A nanobody against the SMC-Scp complex subunit ScpB

The target, ScpB from a Thermoplasmata archaeon: MAKGEDEKIIESLLFSSSKPISIDDMRRITGMDGRRIRKAIENLIDIHNNSDDSPVEIIRIENKYVMQLKREYAEKAREVAEPEIPPDILKTLALIAYHQPIRQADLRKLVGPKVYEHVDFLLEKKLIISKKLGTTELLTTSNYFPEYFGIESKRPEEIREFLARRMGLKGQE

The starting nanobody: QVQLVESGGGLVQAGGSLRLSCAASGSDISELIVGWYRQAPGKQRELVAAINDLGNEVYADSVKGRFTLSRDNAKNTVYLQMNSLKPEDTAVYYCNVLEQGVYWGQGTQVTVSS

Here is the predicted structure of the unmutated complex.
């Protein structure tokens, strides 16, 4: 069965979401009525869950839906799965991206005492890099940052825009 | 892919001035974070100044107050104005995109005589 426009829209939501989405949430986001959404989900389940040609499946958890890898492929992908960044550390990463190149001491003025913990986390994940500037440390986002998040651009403006959207999505919850 | 080419070095007496140029191609300089580095003989390359895409500037303490960055978007170029030069400023100077700087150009030689 070929995907129609309704299926493409609903699949885009399920693909993009980090958590299960209710039919009511889908109605608010898309403007589609619930009958069309249920039919689209039904068709997507037939396309993905009931076919050997798809590595993903749609799971219903109570009244919500999520797209995930089928168990067979989830194990194979485990080594490349990226860990979730705590929201407060994500805010620190966004501050670095906006103000970079920024001295660690100046970042501390924005973040407070937790900055050292946050910077250590971000350095360990290779999302930022530290460079010497005389006797102090300068912080920037790393060349690995776009790969970690699966984005195509290393441009500072686009990196800031990406992080702002990601923080906005979490802020809406 | 961005290419950055340094120029403007030369021989100058202590206390003198030079202006270095970092000309970009392959990308708009207004979208880059550009750093100036220097490497004296027998020493490691060190960052001395940087300017981001928003125009914010940062300087090493050793050059602060003497070196000034500027940007000319029409010429797609970043400048490093070096005033009150000292013999210890003698080095090959390089510019590069701050994080993406894995490839280095030939640099431009600055020699400050006593």
């Amino acid at each position: 069965m070929a995907k129609g426009e309704d299926e493409k829209i609903i699949e885009s939501l399920l693909f993009s979401s980090s958590k299960p989405i209710s039919i009511d949430d889908m109605r608010r986001i898309t403007g589609m009525d619930g009958r069309r959404i249920r039919k689209a989900i039904e068709n997507l389940i037939d396309i993905h869950n009931n076919s050997d040609d798809s590595p993903v499946e749609i799971i219903r958890i109570e009244n919500k839906y999520v797209m995930q890898l089928k168990r067979e492929y989830a194990e194979k992908a485990r080594e490349v799965a990226e860990p979730e960044i705590p929201p407060d550390i994500l805010k620190t990463l966004a501050l670095i991206a906006y103000h970079q190149p920024i001295r660690q001491a100046d970042l501390r003025k924005l973040v407070g005492p937790k900055v050292y913990e946050h910077v250590d986390f971000l350095l360990e994940k290779k999302l930022i890099i530290s460079k010497k500037l005389g006797t102090t440390e300068l912080l920037t986002t790393s060349n690995y940052f776009p790969e970690y998040f699966g984005i195509e651009s290393k441009r500072p403006e686009e990196i800031r825009e990406f992080l702002a959207r990601r923080m906005g999505l979490k802020g809406q919850e | 892919q961005v290419q950055l080419v340094e120029s403007g070095g030369g021989l100058v007496q202590a206390g003198g001035s030079l202006r270095l140029s970092c000309a970009a191609s392959g990308s708009d300089i207004s979208e880059l974070i550009v750093g100036w580095y220097r490497q004296a003989p027998g020493k490691q390359r060190e960052l001395v100044a940087a300017i981001n895409d928003l125009g914010n500037e940062v300087y090493a303490d050793s050059v602060k107050g003497r070196f000034t960055l500027s940007r000319d978007n029409a010429k797609n170029t970043v400048y490093l104005q070096m005033n009150s030069l000292k013999p210890e400023d003698t080095a090959v100077y390089y510019c590069n995109v701050l994080e993406q700087g894995v490839y280095w150009g030939q640099g431009t030689q600055v020699t400050v005589s006593s």

The site on ScpB spans a loop from Q100 to R103, strands carrying K131, L133, L138 and T140, the loop residue N143, and a partly helical stretch bearing R155, P156, E157 and R160. It mixes positive charge with nonpolar surface. Numbering is sequential along each chain and follows no antibody scheme. Structures and binding outcomes alike come from computed models of the interface, not from measurement. Each mutant is made from the best binder so far, the incumbent, and compared with it.

1. The binder changes E99→D and Q100→I alter neighbouring CDR3 residues that both rest against target N143. Together they greatly weaken predicted binding, and the starting design remains the incumbent. The mutant cannot be placed reliably on the target, so its contacts are unknown. Aspartate keeps the charge but shortens the reach, which may matter, although the isoleucine could equally be responsible.

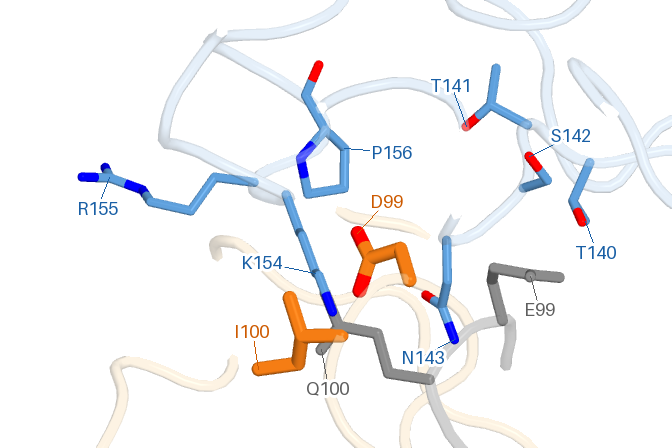
E99→D and Q100→I are overlaid on the earlier pose near target S142 and N143, with old side chains gray, new ones orange and target residues blue. Each close-up shows one of several predicted models, with close polar atoms joined by dashes; the text goes by what most predictions agree on, which may be fewer bonds.

2. Here L98→I accompanies E99→A. Binder L98 lies against target P101, K131 and T140, and its backbone hydrogen-bonds to K131; binder E99 meets target N143. The expectation is that the pair weakens binding, so neither change is kept. No dependable complex emerges to distinguish the effect of a rebranched side chain from that of a missing carboxylate.

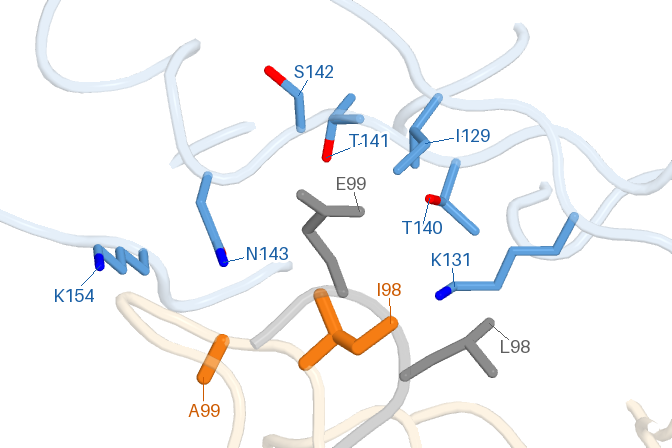
L98→I and E99→A are overlaid on the earlier pose beside target K131, T140 and N143.

3. Binder Y59, in CDR2, hydrogen-bonds through its backbone to target R103, while binder E99 touches target N143. With Y59→M and E99→K, the nanobody ends up binding far worse in the model, and both are dropped. Its position is uncertain. Methionine could in principle keep a backbone bond, so reversing a charge toward a largely basic site is the likelier cause.

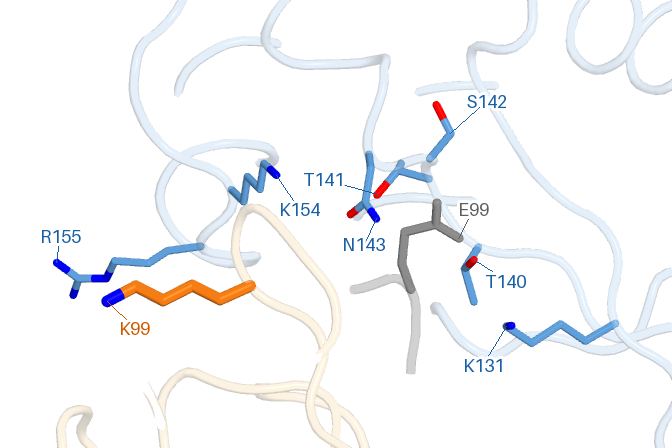
E99→K is overlaid on the earlier pose among target K131, N143 and R155.

4. The changes E99→T and Q100→L again replace the binder residues lying against target N143. As modelled, they appear to impair binding severely, and the incumbent stands. There is no trustworthy structure to inspect, but every mutant so far has lost binder E99, which suggests that this glutamate is useful.

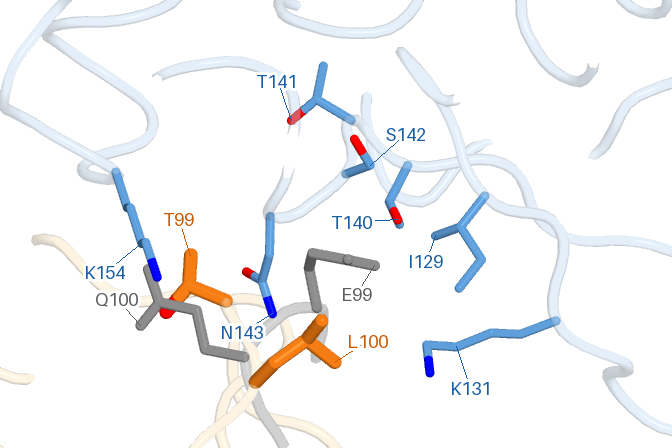
E99→T and Q100→L are overlaid on the earlier pose near target I129, S142 and N143.

5. This mutant combines D53→W with Q100→S. Binder D53, in CDR2, sits against target P156 and forms a salt bridge with R160; binder Q100 contacts target N143. The pair has essentially no effect on predicted binding and is not adopted. The tryptophan covers target Q100 and P156, and the serine only grazes target E62 and N143. Binder I33 gains target T140, while binder L54 and L98 lose target R160 and P101, respectively. New packing may roughly repay the lost salt bridge.

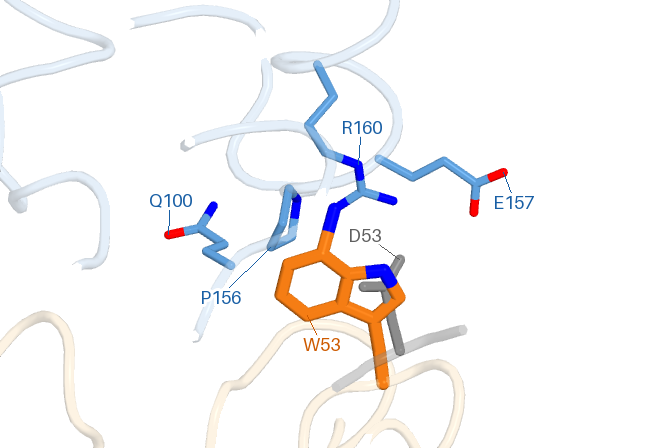
D53→W is shown with target Q100, P156, E157 and R160.

6. The changes are E31→D in CDR1 and G101→D in CDR3. Binder E31 lies along target R155 and forms a salt bridge with it, whereas binder G101 has no lasting contact. The prediction is that the pair strengthens binding, and this mutant becomes the incumbent. Binder D31 preserves the interactions with target R155, and binder D101 adds a salt bridge to target K131, although binder V58 leaves target L133. The new charge pair is the probable source of the gain, but neither change is tested alone.

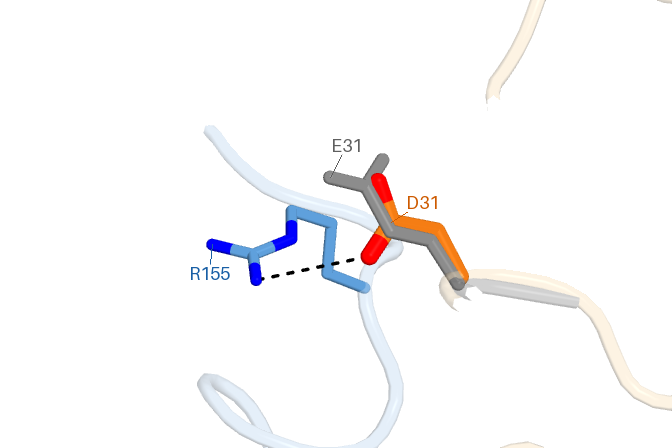
E31→D is shown beside target R155, with the old binder overlaid on the new pose.

7. Next, D53→W is paired with E99→V. Binder D53 engages target P156 and R160, while binder E99 now only brushes target I129, T140, T141 and N143. The nanobody ends up with worse computed binding, and the incumbent stays. The tryptophan again trades the salt bridge for contact with target Q100, and the valine meets target S142. Among other shifts, binder D61 gains a salt bridge to target R103 and binder I33 loses target P156. Since the tryptophan is tolerated in mutant 5, suspicion falls on removing the glutamate, though its faint contacts hardly explain the loss.

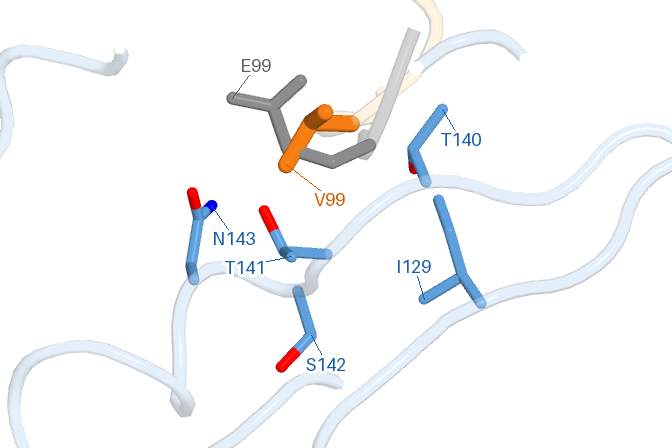
E99→V is shown with target I129, T140, S142 and N143.

8. The changes N52→Y and D53→E are adjacent in CDR2. Binder N52 hydrogen-bonds to the backbone of target Q100, and binder D53 pairs with target R160 beside P156. In the model, the combination appears to impair binding greatly and is discarded. No binding geometry is well supported. A bond to the target's backbone demands precise spacing, which the much larger tyrosine may be unable to provide.

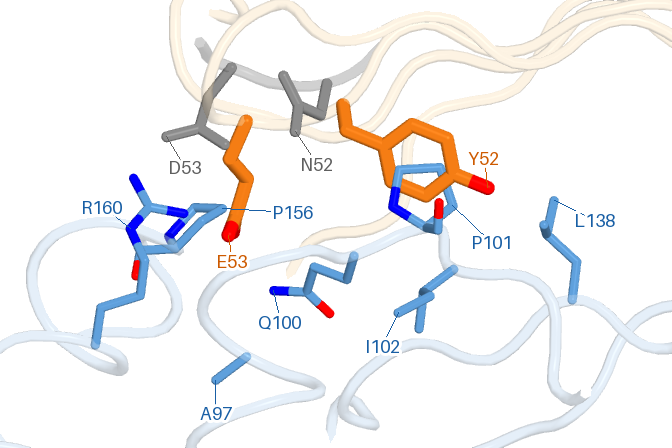
N52→Y and D53→E are overlaid on the earlier pose near target Q100, P101, P156 and R160.

9. The changes N52→R and Y59→R replace binder residues that hydrogen-bond to the target's Q100 backbone and to its R103, respectively. They sharply weaken predicted binding and are not retained. With no credible pose, the explanation is tentative: both bring positive charge toward a basic site, and arginine, like tyrosine, may be too large for binder position 52.

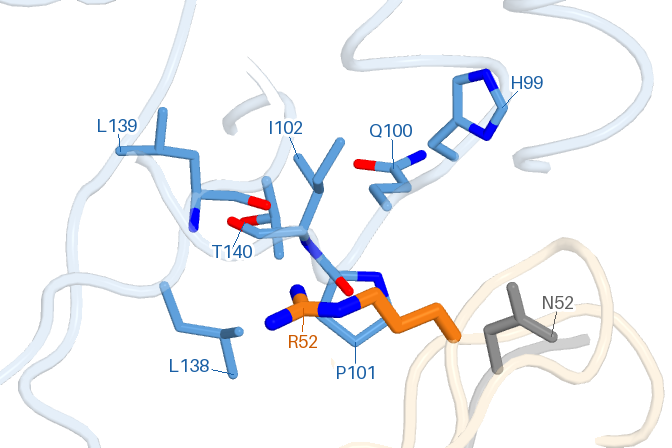
N52→R is overlaid on the earlier pose beside target H99, Q100 and P101.

10. This mutant carries I33→A and D53→F. Binder I33, in CDR1, nestles against target Q100, P101 and P156, and binder D53 bridges to target R160. The pair is expected to weaken binding greatly, leaving the incumbent in place. The model settles on no clear arrangement. Plausibly, the mutant gives up nonpolar packing and a salt bridge together, and phenylalanine cannot make up the difference.

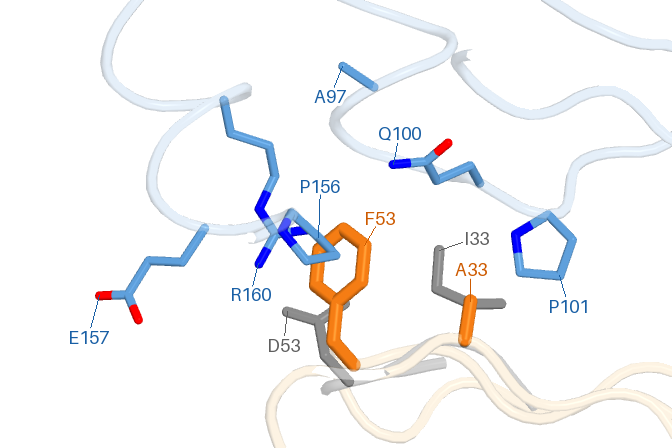
D53→F and I33→A are overlaid on the earlier pose near target Q100, P101, P156 and R160.

11. Binder V58, in CDR2, touches target L138, while binder V102, in CDR3, has no regular partner on the target. With V58→S and V102→N, the nanobody ends up binding better in the prediction, and both changes enter the incumbent. The serine lies against target P101 and hydrogen-bonds to its backbone; the asparagine stays unengaged. Binder D31 shifts its packing from target R155 to P156, binder I33 moves from target P156 to T140, and binder L47 gains target L138. Binder Y59 loses its bond to target R103. A small hydroxyl satisfying the target's backbone is a reasonable explanation, though the asparagine may help indirectly.

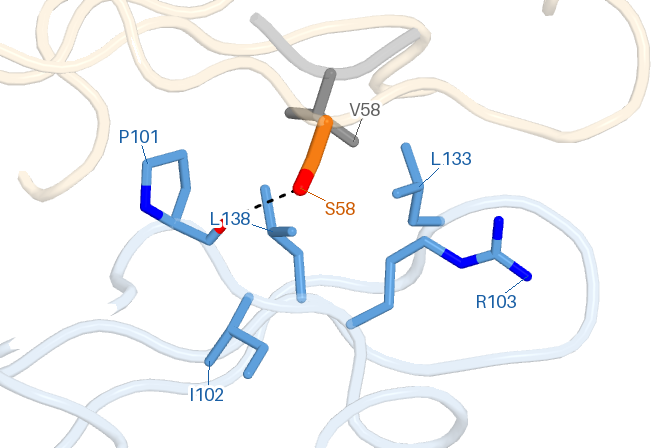
V58→S is shown with target P101, R103, L133 and L138.

12. The changes I33→F and L54→F introduce aromatic rings. Binder I33 contacts target Q100, P101 and T140, and binder L54 leans on target R160. As modelled, the pair appears to impair binding and is set aside. Binder F54 keeps target R160, but binder F33 exchanges target P101 for P156, which binder D31 no longer touches. The ring at position 33 may fit less well than isoleucine, although these modest shifts do not settle the cause.

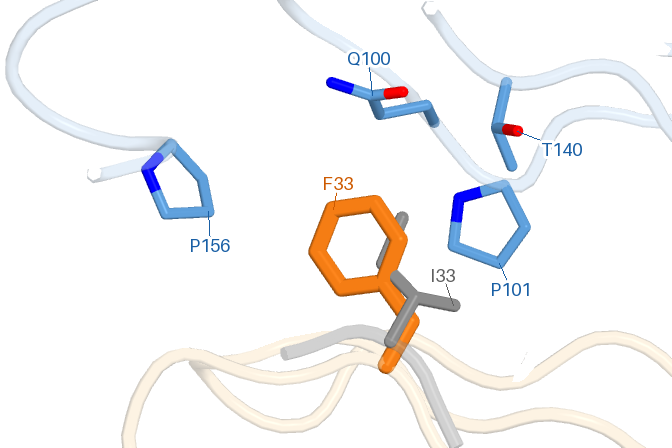
I33→F is shown with target Q100, P101, T140 and P156.

13. Here L32→D accompanies L98→I. Binder L32, in CDR1, makes no persistent contact, while binder L98 lies against target K131 and bonds to it through its own backbone. The pair improves predicted binding and is carried forward. The isoleucine keeps that bond and now packs against target L138, while the aspartate finds no steady partner. Binder D31 and D53 come close to the like charge of target E157, a possible cost. Isoleucine may suit the nonpolar strand surface, or the added acid may favor the basic site from a distance. The result also points to E99→A as the likelier liability in mutant 2.

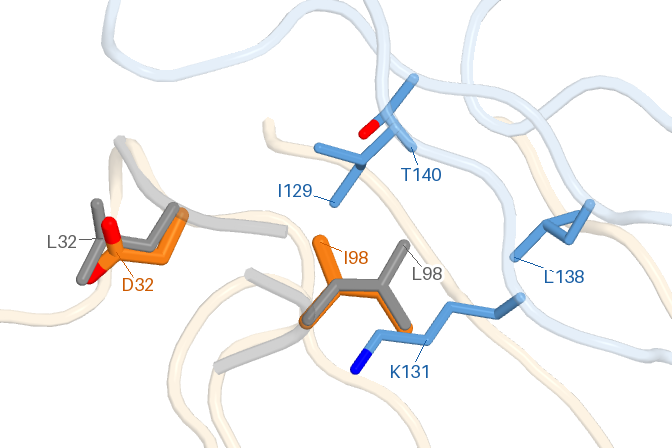
L98→I and L32→D are shown with target I129, K131, L138 and T140.

14. The changes L54→W and I98→Q replace a binder leucine that touches target R160 and an isoleucine that engages target K131 and L138. The expectation is much weaker binding, so the incumbent holds. The tryptophan lies against target E157 instead. The glutamine meets target I129 and hydrogen-bonds to target T140 and the T141 backbone, but the backbone bond to target K131 is gone. Binder Y37 and L47 take up contact with that lysine, and binder D53 loses target P156. New polar bonds, which must first displace water, may not repay the lost packing.

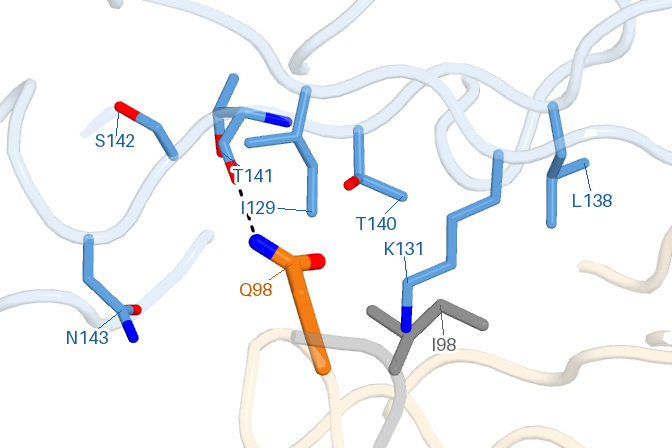
I98→Q is shown with target I129, K131, L138, T140 and T141.

15. This mutant joins D53→W to E99→A. Binder D53 touches target P156 and pairs with R160, near E157. Binder E99 now rests against target I129, S142 and N143, hydrogen-bonding to the side chain and backbone of N143. The nanobody ends up with far worse computed binding, and neither change survives. Its placement is unresolved, but alanine cannot supply the glutamate's side-chain bonds, a loss that probably compounds the missing salt bridge.

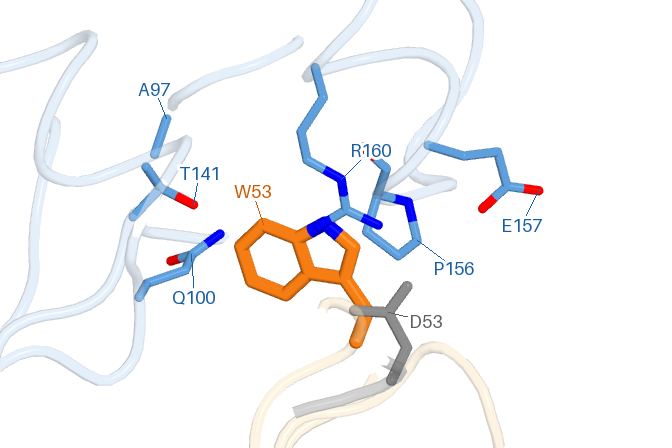
D53→W is overlaid on the earlier pose near target Q100, P156, E157 and R160.

16. The changes D31→N and I33→A both fall in CDR1. Binder D31 bridges to target R155 and touches P156, near E157; binder I33 contacts target Q100, P101 and T140. The modelled pair appears to impair binding severely and is rejected. The asparagine hydrogen-bonds to target R155 without the charge pairing, and the alanine has no stable contact. Binder D53 and L54 both lose target R160, although binder D32 gains a salt bridge to target K154. Together with mutant 10, this suggests that the isoleucine's bulk helps seat the binder.

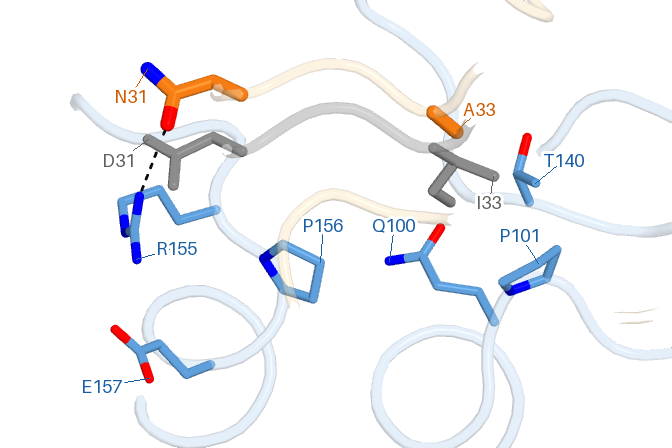
D31→N and I33→A are shown with target Q100, P101, T140 and R155.

The best design is mutant 13, which carries E31→D, L32→D, V58→S, L98→I, G101→D and V102→N. It is predicted to bind far better than the starting nanobody, and its interface is modelled with confidence.

Its sequence: QVQLVESGGGLVQAGGSLRLSCAASGSDISDDIVGWYRQAPGKQRELVAAINDLGNESYADSVKGRFTLSRDNAKNTVYLQMNSLKPEDTAVYYCNVIEQDNYWGQGTQVTVSS

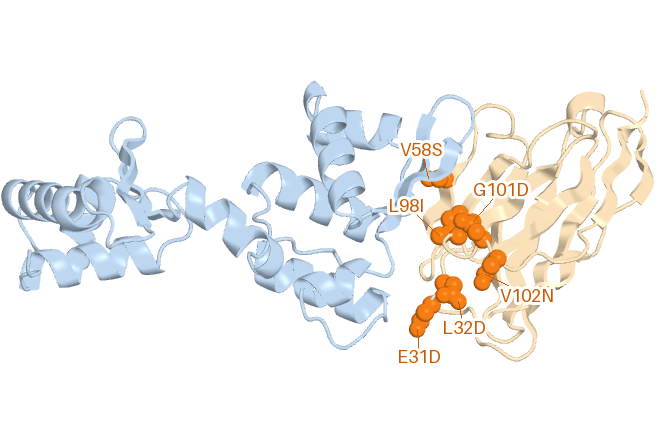
The whole final complex shows the target in pale blue and the binder in pale orange, with side chains that differ from the start as orange spheres.

The predictions favor acidic side chains opposite the target's basic ones: binder D31, D53, D61 and D101 pair with target R155, R160, R103 and K131, respectively. They also favor medium-sized aliphatic residues for packing, with binder I33 against target P101 and T140, binder L47 and I98 against target L138, and binder L54 against target R160. Where the target offers backbone, at Q100 and P101, the small polar binder residues N52 and S58 suit it. Binder position 99 appears to need glutamate, which reaches target N143; every mutant replacing it fares worse.

The predictions disfavor mutants that add lysine or arginine, enlarge binder position 52, shrink or enlarge position 33, or place an aromatic ring at position 54. Glutamine at binder position 98 is also suspect, and tryptophan at 53 is at best tolerated. Because all changes come in pairs, these preferences for single positions remain inferences.